Engineer: The target is an HTH arsR-type domain-containing protein from Lactobacillaceae: MSNSEMEPKQKAALDEFINDLDILNALADKHRQQIIILLGARLKQGMTVGDLTAQLDISQPAVSHHLKILRGVHIVDSLKNGLENNYFLTLDDTLERLERIVKLIRESNA

The starting antibody Fv is: VH: EVQLQQSGAELVKPGASVKLSCTSSGFTYLFSYSQWVKQRPEEGLEWIGRINYDFGGVKYDPKFQGKATITVDTSSNTAYLQLNSLTSEDTALYYCTRSSLSPPRGMDYWGQGTLVTVSA VL: DIQMTQSPASLSASVGETVTITCRASGNIKNYISWFQQKQGKSPQLLVYSDGNLRDGVPSRFSGSGSGTQYSLKINSLQPEDFGTYYCQHYYKPRSTFGGGTKLEIK

Here is the predicted structure of the unmutated complex.
């Protein structure tokens, strides 16, 4: 690449990809994928850390760690219900960001 | 189509061990368990245990701790049940199952059963 | 561990009737329950799984309901092919258990 500057569309695609690397990293782990699937089956109800731990072969501290990562990229959120937090998927914003990355990459290749 | 094919019937003497196999094909779920169920003649279903096909974690009903050992060979899609120190109480039909964790469904698919007969 | 108490142990009914089979769990199973049908000489078949979801291909006359520790399988308008033995199974905790079974016979 001997061009001293990237094309504007190529630069925009790269910048968006870099800004969203945390989302991609959060989705790359198999346990976090399983958590997303479990929550997807309980969209309205949500699930507590205890509920998720009951369905997984890892410790409750490990589940809590994964939930912190997913919350940090806004894939899940929680609401307090008594002494427990109920976790829910919050994918709308994340999906819009991922769709934007795909659109920018396709436009930069046109 | 998902199919679970179990190994053939076993006739064994008390005190022996057996190892039953269950080969699955056509299974496309992202995460799953392989599980085993015992049914004595004209009796109900007893859960023996399960292994996480993807991560290897094993859980047993306390009645089968030390009696049963569940393993899998993921390269051949084959689950195994080993039964030790056989007695007449172990005479039963043994089912393998495979169940989705995407979402959890209990026991989606069942093998045909393997009859184990413990006779002097 | 969570135990499942299934009732009744046996039930006689006529074609066209509606029947209900119940399972009581010794602890909250959060609707992680499945229902199976077993015909004589055959492997059990999944009918209904978690949150009352019907397995593909199972007739809509079968329905599962309940929450907490109390769950039911309802069979509306019994057909000749519905006679057999029914089992519930919880899978909320890593260790699972079955109910004792309900033999459904033609009256």
């Amino acid at each position: 690449m001997s061009n001293s500057e990237m094309e504007p569309k190529q630069k925009a695609a790269l910048d968006e990809f870099i800004n969203d690397l945390d989302i991609l990293n959060a989705l790359a782990d198999k346990h976090r994928q399983q958590i997303i699937i479990l929550l997807g089956a309980r969209l309205k109800q949500g699930m507590t850390v205890g509920d998720l731990t009951a369905q997984l072969d890892i410790s409750q501290p490990a589940v809590s760690h994964h939930l912190k990562i997913l919350r940090g990229v806004h894939i899940v959120d929680s609401l307090k219900n008594g002494l427990e937090n109920n976790y829910f998927l919050t994918l709308d914003d994340t999906l819009e960001r991922l769709e934007r990355i795909v659109k920018l990459i396709r436009e930069s290749n046109a | 189509e998902v199919q679970l094919q179990q190994s053939g019937a076993e006739l064994v003497k008390p005190g022996a061990s057996v190892k039953l196999s269950c080969t699955s094909s056509g299974f496309t779920y992202l995460f799953s368990y392989s599980q085993w169920v015992k049914q004595r003649p004209e009796e109900g279903l007893e859960w023996i245990g399960r292994i996480n096909y993807d991560f290897g974690g094993v859980k047993y009903d306390p009645k089968f701790q030390g009696k049963a050992t569940i393993t899998v060979d993921t390269s051949s899609n084959t689950a195994y049940l080993q039964l030790n120190s056989l007695t007449s109480e172990d005479t039963a039909l043994y089912y393998c199952t495979r169940s989705s964790l995407s979402p959890p469904r209990g026991m989606d698919y069942w093998g045909q059963g393997t009859l184990v007969t413990v006779s002097a | 561990d969570i135990q499942m108490t299934q009732s009744p142990a046996s039930l006689s009914a006529s074609v066209g009737e509606t029947v209900t089979i119940t399972c009581r769990a010794s602890g909250n199973i959060k609707n992680y329950i499945s229902w199976f049908q077993q015909k004589q000489g055959k492997s059990p078949q999944l009918l209904v799984y978690s949150d009352g979801n019907l397995r593909d291909g199972v007739p809509s006359r079968f329905s599962g309901s309940g929450s907490g520790t109390q769950y039911s399988l309802k069979i509306n308008s019994l057909q000749p092919e519905d006679f057999g033995t029914y089992y519930c199974q919880h899978y909320y905790k890593p260790r699972s258990t079955f109910g004792g079974g309900t033999k459904l016979e033609i009256k």

Where does it sit?

Analyst: On a helical stretch of the target bearing Lys30, Gln33, Gln34, Ile37 and Leu38, and a neighbouring patch with Arg42, Met47, Asp51, Ala54, Gln55 and Asp57. Nothing here has been made or tested; all structures and outcomes are computed. Binder residues carry VH or VL, numbered sequentially along each chain; unlabelled residues are the target's. Each step is compared with the parent, the best design so far.

Engineer: Is VH F31D + VL P94E likely to strengthen binding?

Analyst: No, it probably weakens it greatly, and no reliable pose emerges. VH Phe31 in CDR-H1 lies against Lys30, Gln33, Gln34 and Ile37, a surface a short, charged aspartate would cover poorly. VL Pro94 only grazes Ala54, though its replacement may also matter.

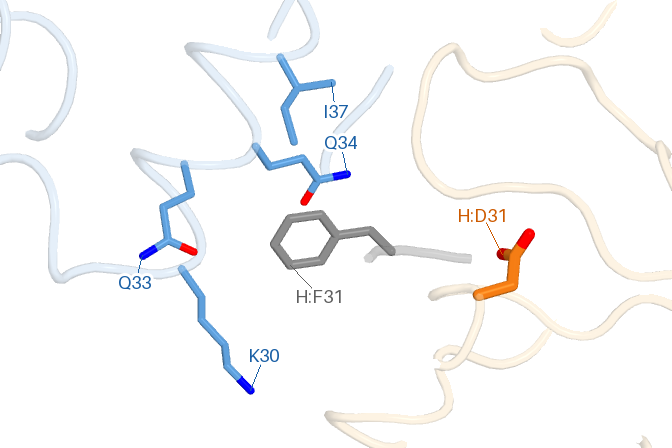
VH F31D overlaid on the parent's pose by Lys30, Gln33, Gln34 and Ile37, with the old side chain gray, the new orange and target residues blue. The close-ups each come from a single predicted structure, whose polar contacts are dashed; the text goes by what most predictions agree on, which may be fewer bonds.

Engineer: Does VH F55S + P104L strengthen the hold on the target?

Analyst: No, predicted binding gets weaker. VH Leu104 in CDR-H3 adds Ala41 and Gln55 to proline's Leu38 contact, but VH Ser55 in CDR-H2 gives up packing on Lys30 and His31. Contacts also shift elsewhere, so neither change can be singled out.

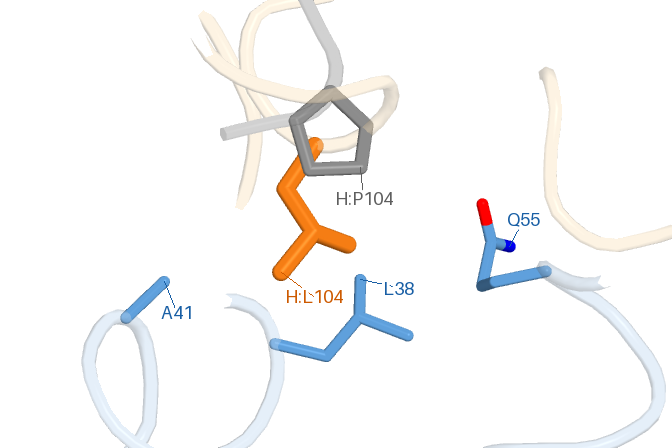
VH P104L with Leu38, Ala41 and Gln55.

Engineer: Assess whether VH L30I + VL Y92P gains or loses affinity.

Analyst: It likely loses a great deal, and its placement is uncertain. VH Leu30 merely brushes Ile37, whereas VL Tyr92 in CDR-L3 hydrogen-bonds to Asp51, packs against Asp51 and Ala54, and makes a backbone hydrogen bond to Gln55. Proline lacks the ring and hydroxyl and constrains the backbone, making it the likelier cause.

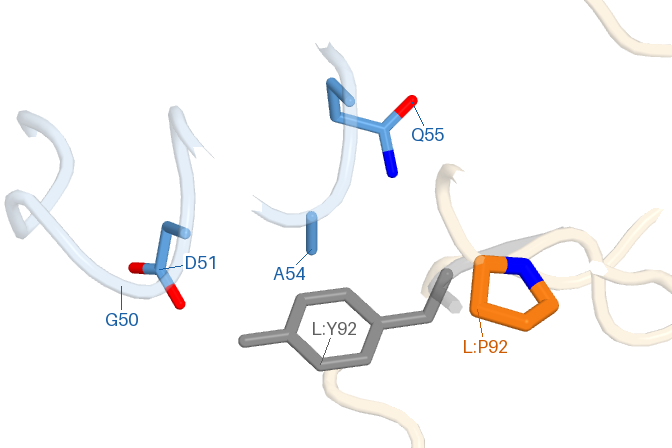
VL Y92P overlaid on the parent's pose by Asp51, Ala54 and Gln55.

Engineer: What's VH P104Q + VL K30Y likely to do to binding?

Analyst: Likely diminish it sharply, leaving no dependable pose. Tyrosine cannot replace the salt bridge from VL Lys30 in CDR-L1 to Asp51, and glutamine puts a polar group where VH Pro104 meets hydrophobic Leu38. Either could be costly.

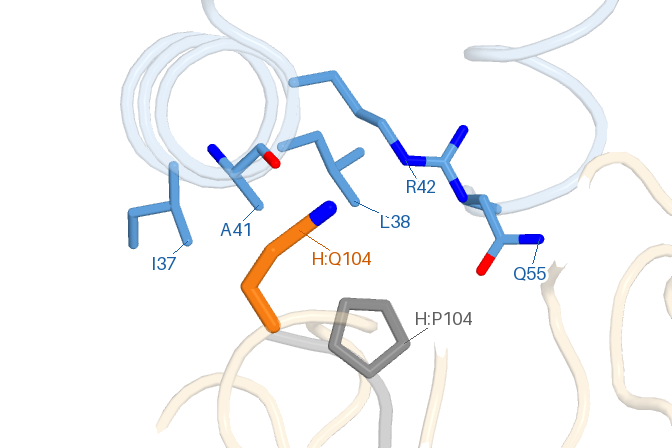
VH P104Q overlaid on the parent's pose by Leu38, Ala41 and Gln55.

Engineer: Is VH S102A + VL D51F expected to increase affinity?

Analyst: No; a large decrease is expected, with the pose unresolved. VH Ser102 rests on Ile37, and alanine only removes its hydroxyl. Phenylalanine removes the charge that pairs VL Asp51, in CDR-L2, with Arg42, probably the greater loss.

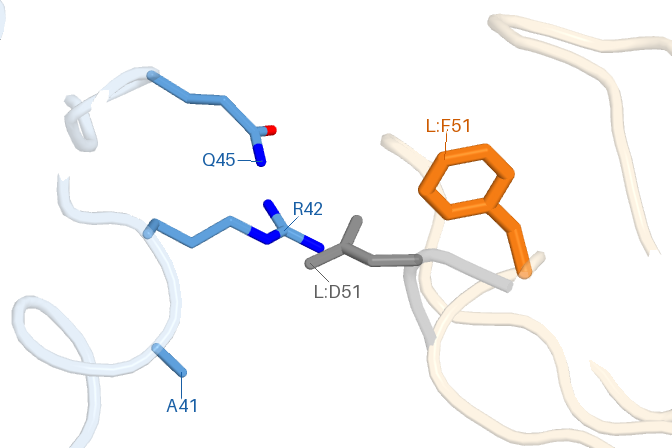
VL D51F overlaid on the parent's pose by Ala41, Arg42 and Gln45.

Engineer: How would you characterise the impact of VH N52D + VL D51W on the bound state?

Analyst: It is predicted to be strongly destabilised, again without a trustworthy pose. Tryptophan also forfeits the Arg42 salt bridge. VH Asn52 hydrogen-bonds to Asp57, so aspartate there would set like charges together.

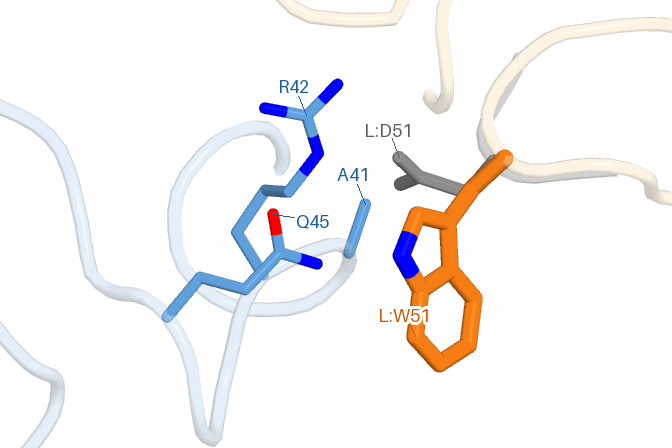
VL D51W overlaid on the parent's pose by Ala41, Arg42 and Gln45.

Engineer: Is VH Y33R + S102Y likely to strengthen binding?

Analyst: No, it probably weakens it. VH Tyr33 only skims Gln55 and Asp57, and tyrosine at VH 102 may crowd Ile37. With no clear pose, that remains conjecture.

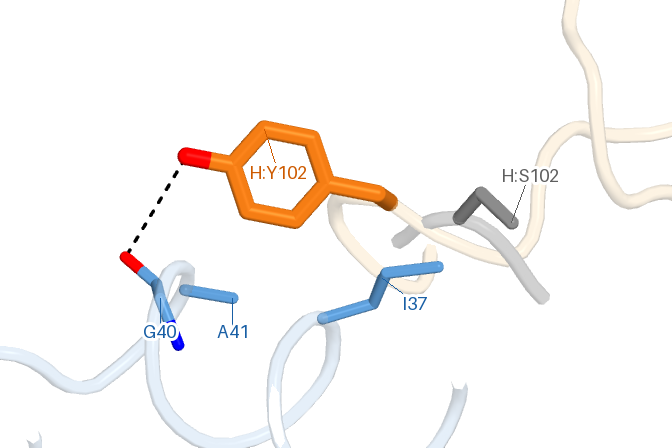
VH S102Y with Ile37, Gly40 and Ala41.

Engineer: Does VH F31Y + S102A strengthen the hold?

Analyst: Yes, modelled binding strengthens, and this becomes the parent. VH Tyr31 keeps a ring against Gln33, Gln34 and Ile37 and adds a hydrogen bond to Gln33, while VH Ala102 eases off Ile37. The new bond is a plausible reason, though the changes come together.

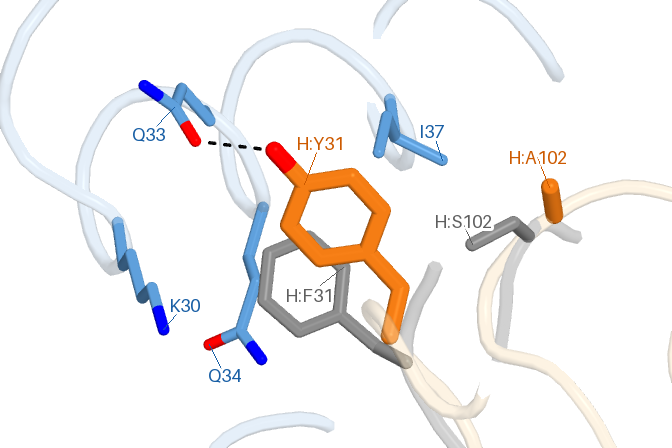
VH F31Y + S102A with Lys30, Gln33, Gln34 and Ile37.

Engineer: Assess VH A102Q + VL Y32W + Y92N for a gain or loss of affinity.

Analyst: A large loss is likely. VH Gln102 still only brushes Ile37, and VL Trp32 in CDR-L1 adds Met47 to its Arg42 and Gln55 contacts. But VL Asn92 loses the hydrogen bonds to Asp51 and Gln55 and hardly reaches Ala54, which probably outweighs that addition.

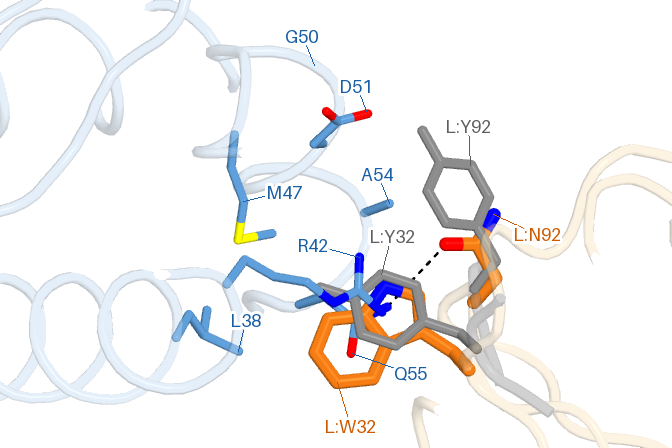
VL Y32W + Y92N with Arg42, Met47, Asp51, Ala54 and Gln55.

Engineer: What's VL Y32F + R95P likely to do?

Analyst: Likely enhance binding, so both carry forward. VL Phe32 keeps Arg42 and Gln55 and gains Met47, a good partner for a nonpolar ring. Neither residue at VL 95 steadily contacts the target, but proline may stiffen CDR-L3. VL Lys93 now meets Ala54 and VH Tyr33 bonds to the Gln55 backbone, while VH Asn52 loses its bond to Asp57.

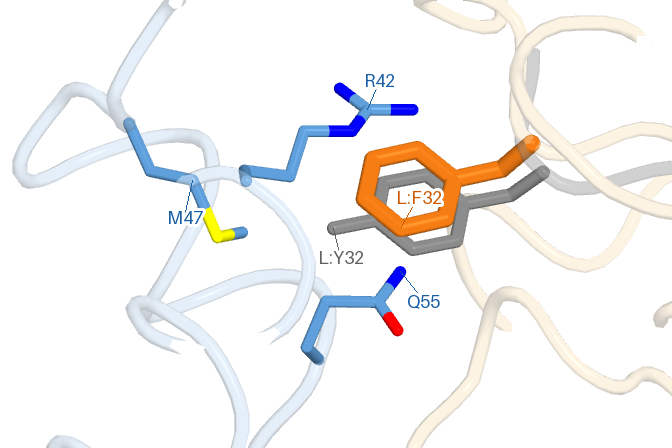
VL Y32F with Arg42, Met47 and Gln55.

Engineer: Is VL N31E + Y92F expected to increase affinity?

Analyst: No; a steep decrease is expected, and the pose becomes uncertain. Phenylalanine lacks the hydroxyl VL Tyr92 offers Asp51, suggesting a ring alone is insufficient. VL Asn31 only grazes Arg42, but the added charge could contribute too.

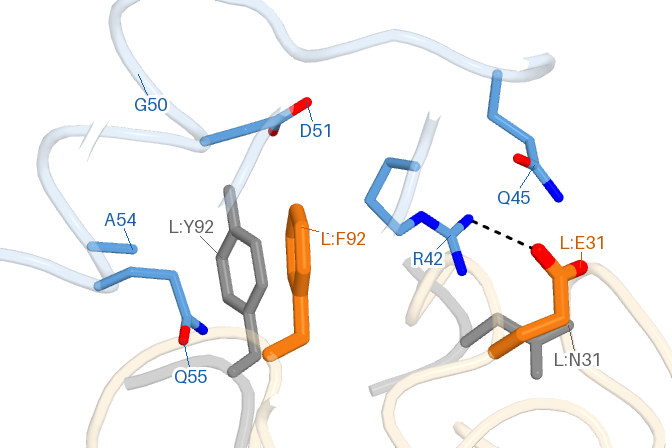
VL N31E + Y92F with Arg42, Gln45, Asp51, Ala54 and Gln55.

Engineer: How does VH Y33L + F55L affect the bound state?

Analyst: Its predicted stability is about the same, so the parent stays. VH Leu33 loses the bond to the Gln55 backbone, and VH Leu55 keeps Lys30 and His31 but drops Gln34. Neither ring appears essential here.

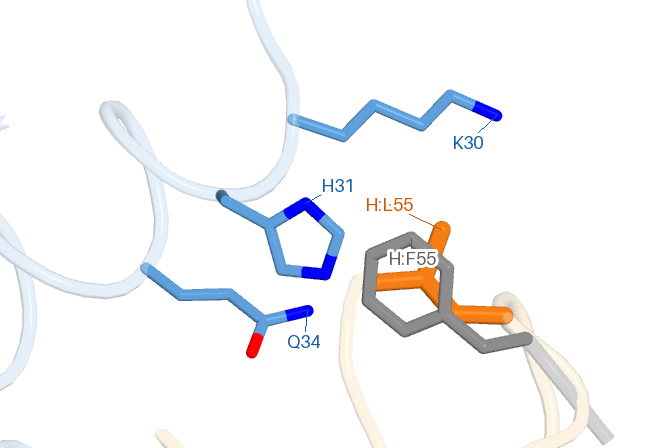
VH F55L with Lys30, His31 and Gln34.

Engineer: Is VH F55S + G57S + P103R likely to strengthen binding?

Analyst: Yes, likely, and it is the new parent. VH Ser55 leaves Lys30, His31 and Gln34, but VH Ser57 now lies against Asp57 and VH Asn52 regains its bond there, while VH Tyr33 loses its bond to Gln55. Small polar groups may suit that acidic spot. VH Arg103, like the proline, has no steady contact. VH F55S also featured in a predicted loss, so its partners or background evidently matter.

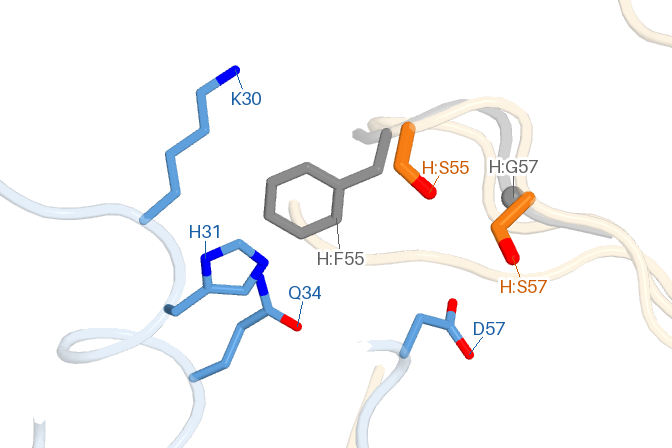
VH F55S + G57S with Lys30, His31, Gln34 and Asp57.

Engineer: Does VH Y31L + Y33V strengthen the hold?

Analyst: No, computed binding gets much weaker. VH Leu31 reaches only Lys30, giving up Gln33, Gln34 and Ile37, and VH Leu101 slips off Leu38. VH Val33 sheds only glancing contacts, so losing the ring at VH 31 probably matters more.

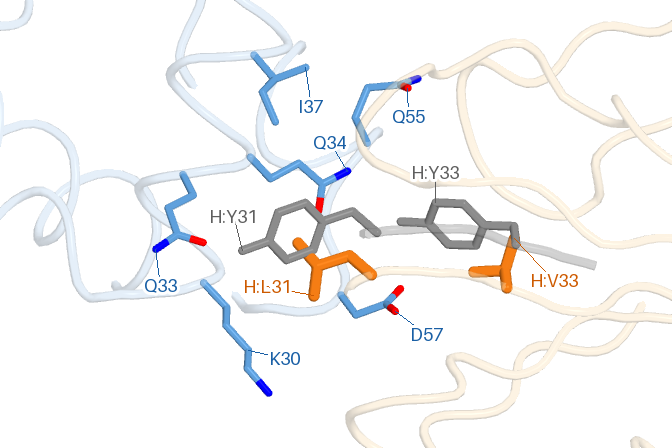
VH Y31L + Y33V with Lys30, Gln33, Gln34, Ile37, Gln55 and Asp57.

Engineer: Assess whether VH S55A + L101P gains or loses affinity.

Analyst: It likely loses heavily. VH Leu101 in CDR-H3 covers Gln34, Ile37 and Leu38; proline scarcely reaches Ile37, and VH Tyr31 loses Ile37 too. VH Ala55 drops just a faint Asp57 contact. New contacts elsewhere apparently cannot replace the hydrophobic packing.

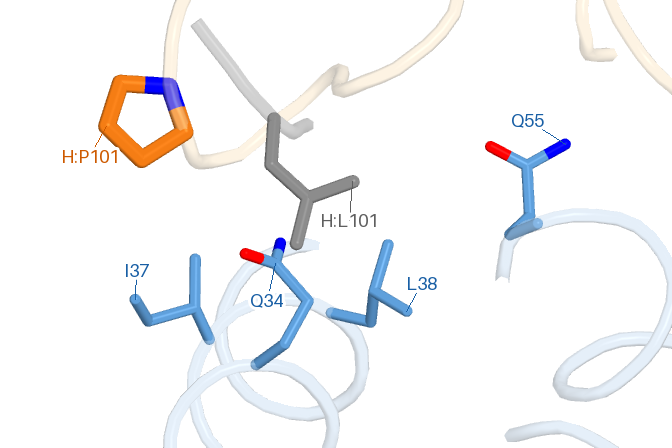
VH L101P with Gln34, Ile37, Leu38 and Gln55.

Engineer: What's VH L101I + VL Y91D likely to do?

Analyst: Likely diminish binding. VH Ile101 keeps leucine's partners, and VL Asp91 keeps tyrosine's backbone hydrogen bond to Gln55, so their own contacts don't explain it. VL Phe32 does lose Met47, perhaps because the ring at VL 91 was supporting it.

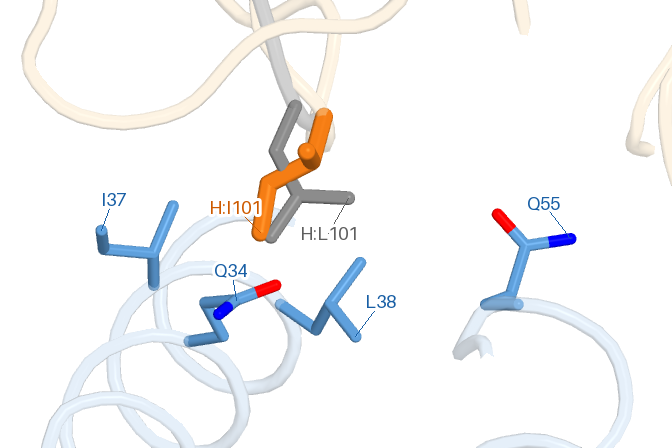
VH L101I with Gln34, Ile37, Leu38 and Gln55.

Engineer: Which design comes out best overall?

Analyst: The one carrying VH F31Y + F55S + G57S + S102A + P103R and VL Y32F + R95P. It is predicted to bind far better than the start, with moderate confidence in the interface.

Its sequence is: VH: EVQLQQSGAELVKPGASVKLSCTSSGFTYLYSYSQWVKQRPEEGLEWIGRINYDSGSVKYDPKFQGKATITVDTSSNTAYLQLNSLTSEDTALYYCTRSSLARPRGMDYWGQGTLVTVSA VL: DIQMTQSPASLSASVGETVTITCRASGNIKNFISWFQQKQGKSPQLLVYSDGNLRDGVPSRFSGSGSGTQYSLKINSLQPEDFGTYYCQHYYKPPSTFGGGTKLEIK

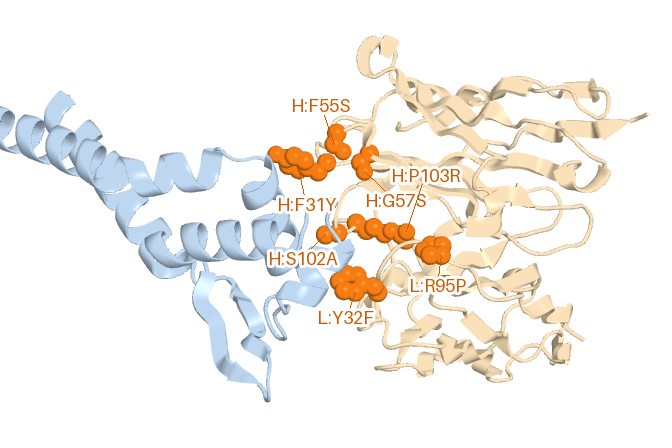
The whole final complex, target pale blue and binder pale orange, with side chains that differ from the start as orange spheres.

Engineer: What does this target want from a binder?

Analyst: The predictions favor tyrosine at VH 31 and leucine at VH 101 to cover the helix from Gln33 to Leu38, with a small residue at VH 102. Around Asp57 they favor the salt bridge from VH Arg50, supported by polar VH Asn52 and Ser57. In the light chain, keep VL Lys30 paired with Asp51, VL Asp51 paired with Arg42, VL Phe32 against Arg42, Met47 and Gln55, and VL Tyr91 and Tyr92 bonding to Gln55, the latter also to Asp51.

VH 33 and 55 look more tolerant. Avoid losing the ring at VH 31, replacing VL Tyr92, trading salt bridges for aromatic bulk, or putting acid beside Asp57 or proline at VH 101. Since every step combines changes, these single-position preferences remain inferences.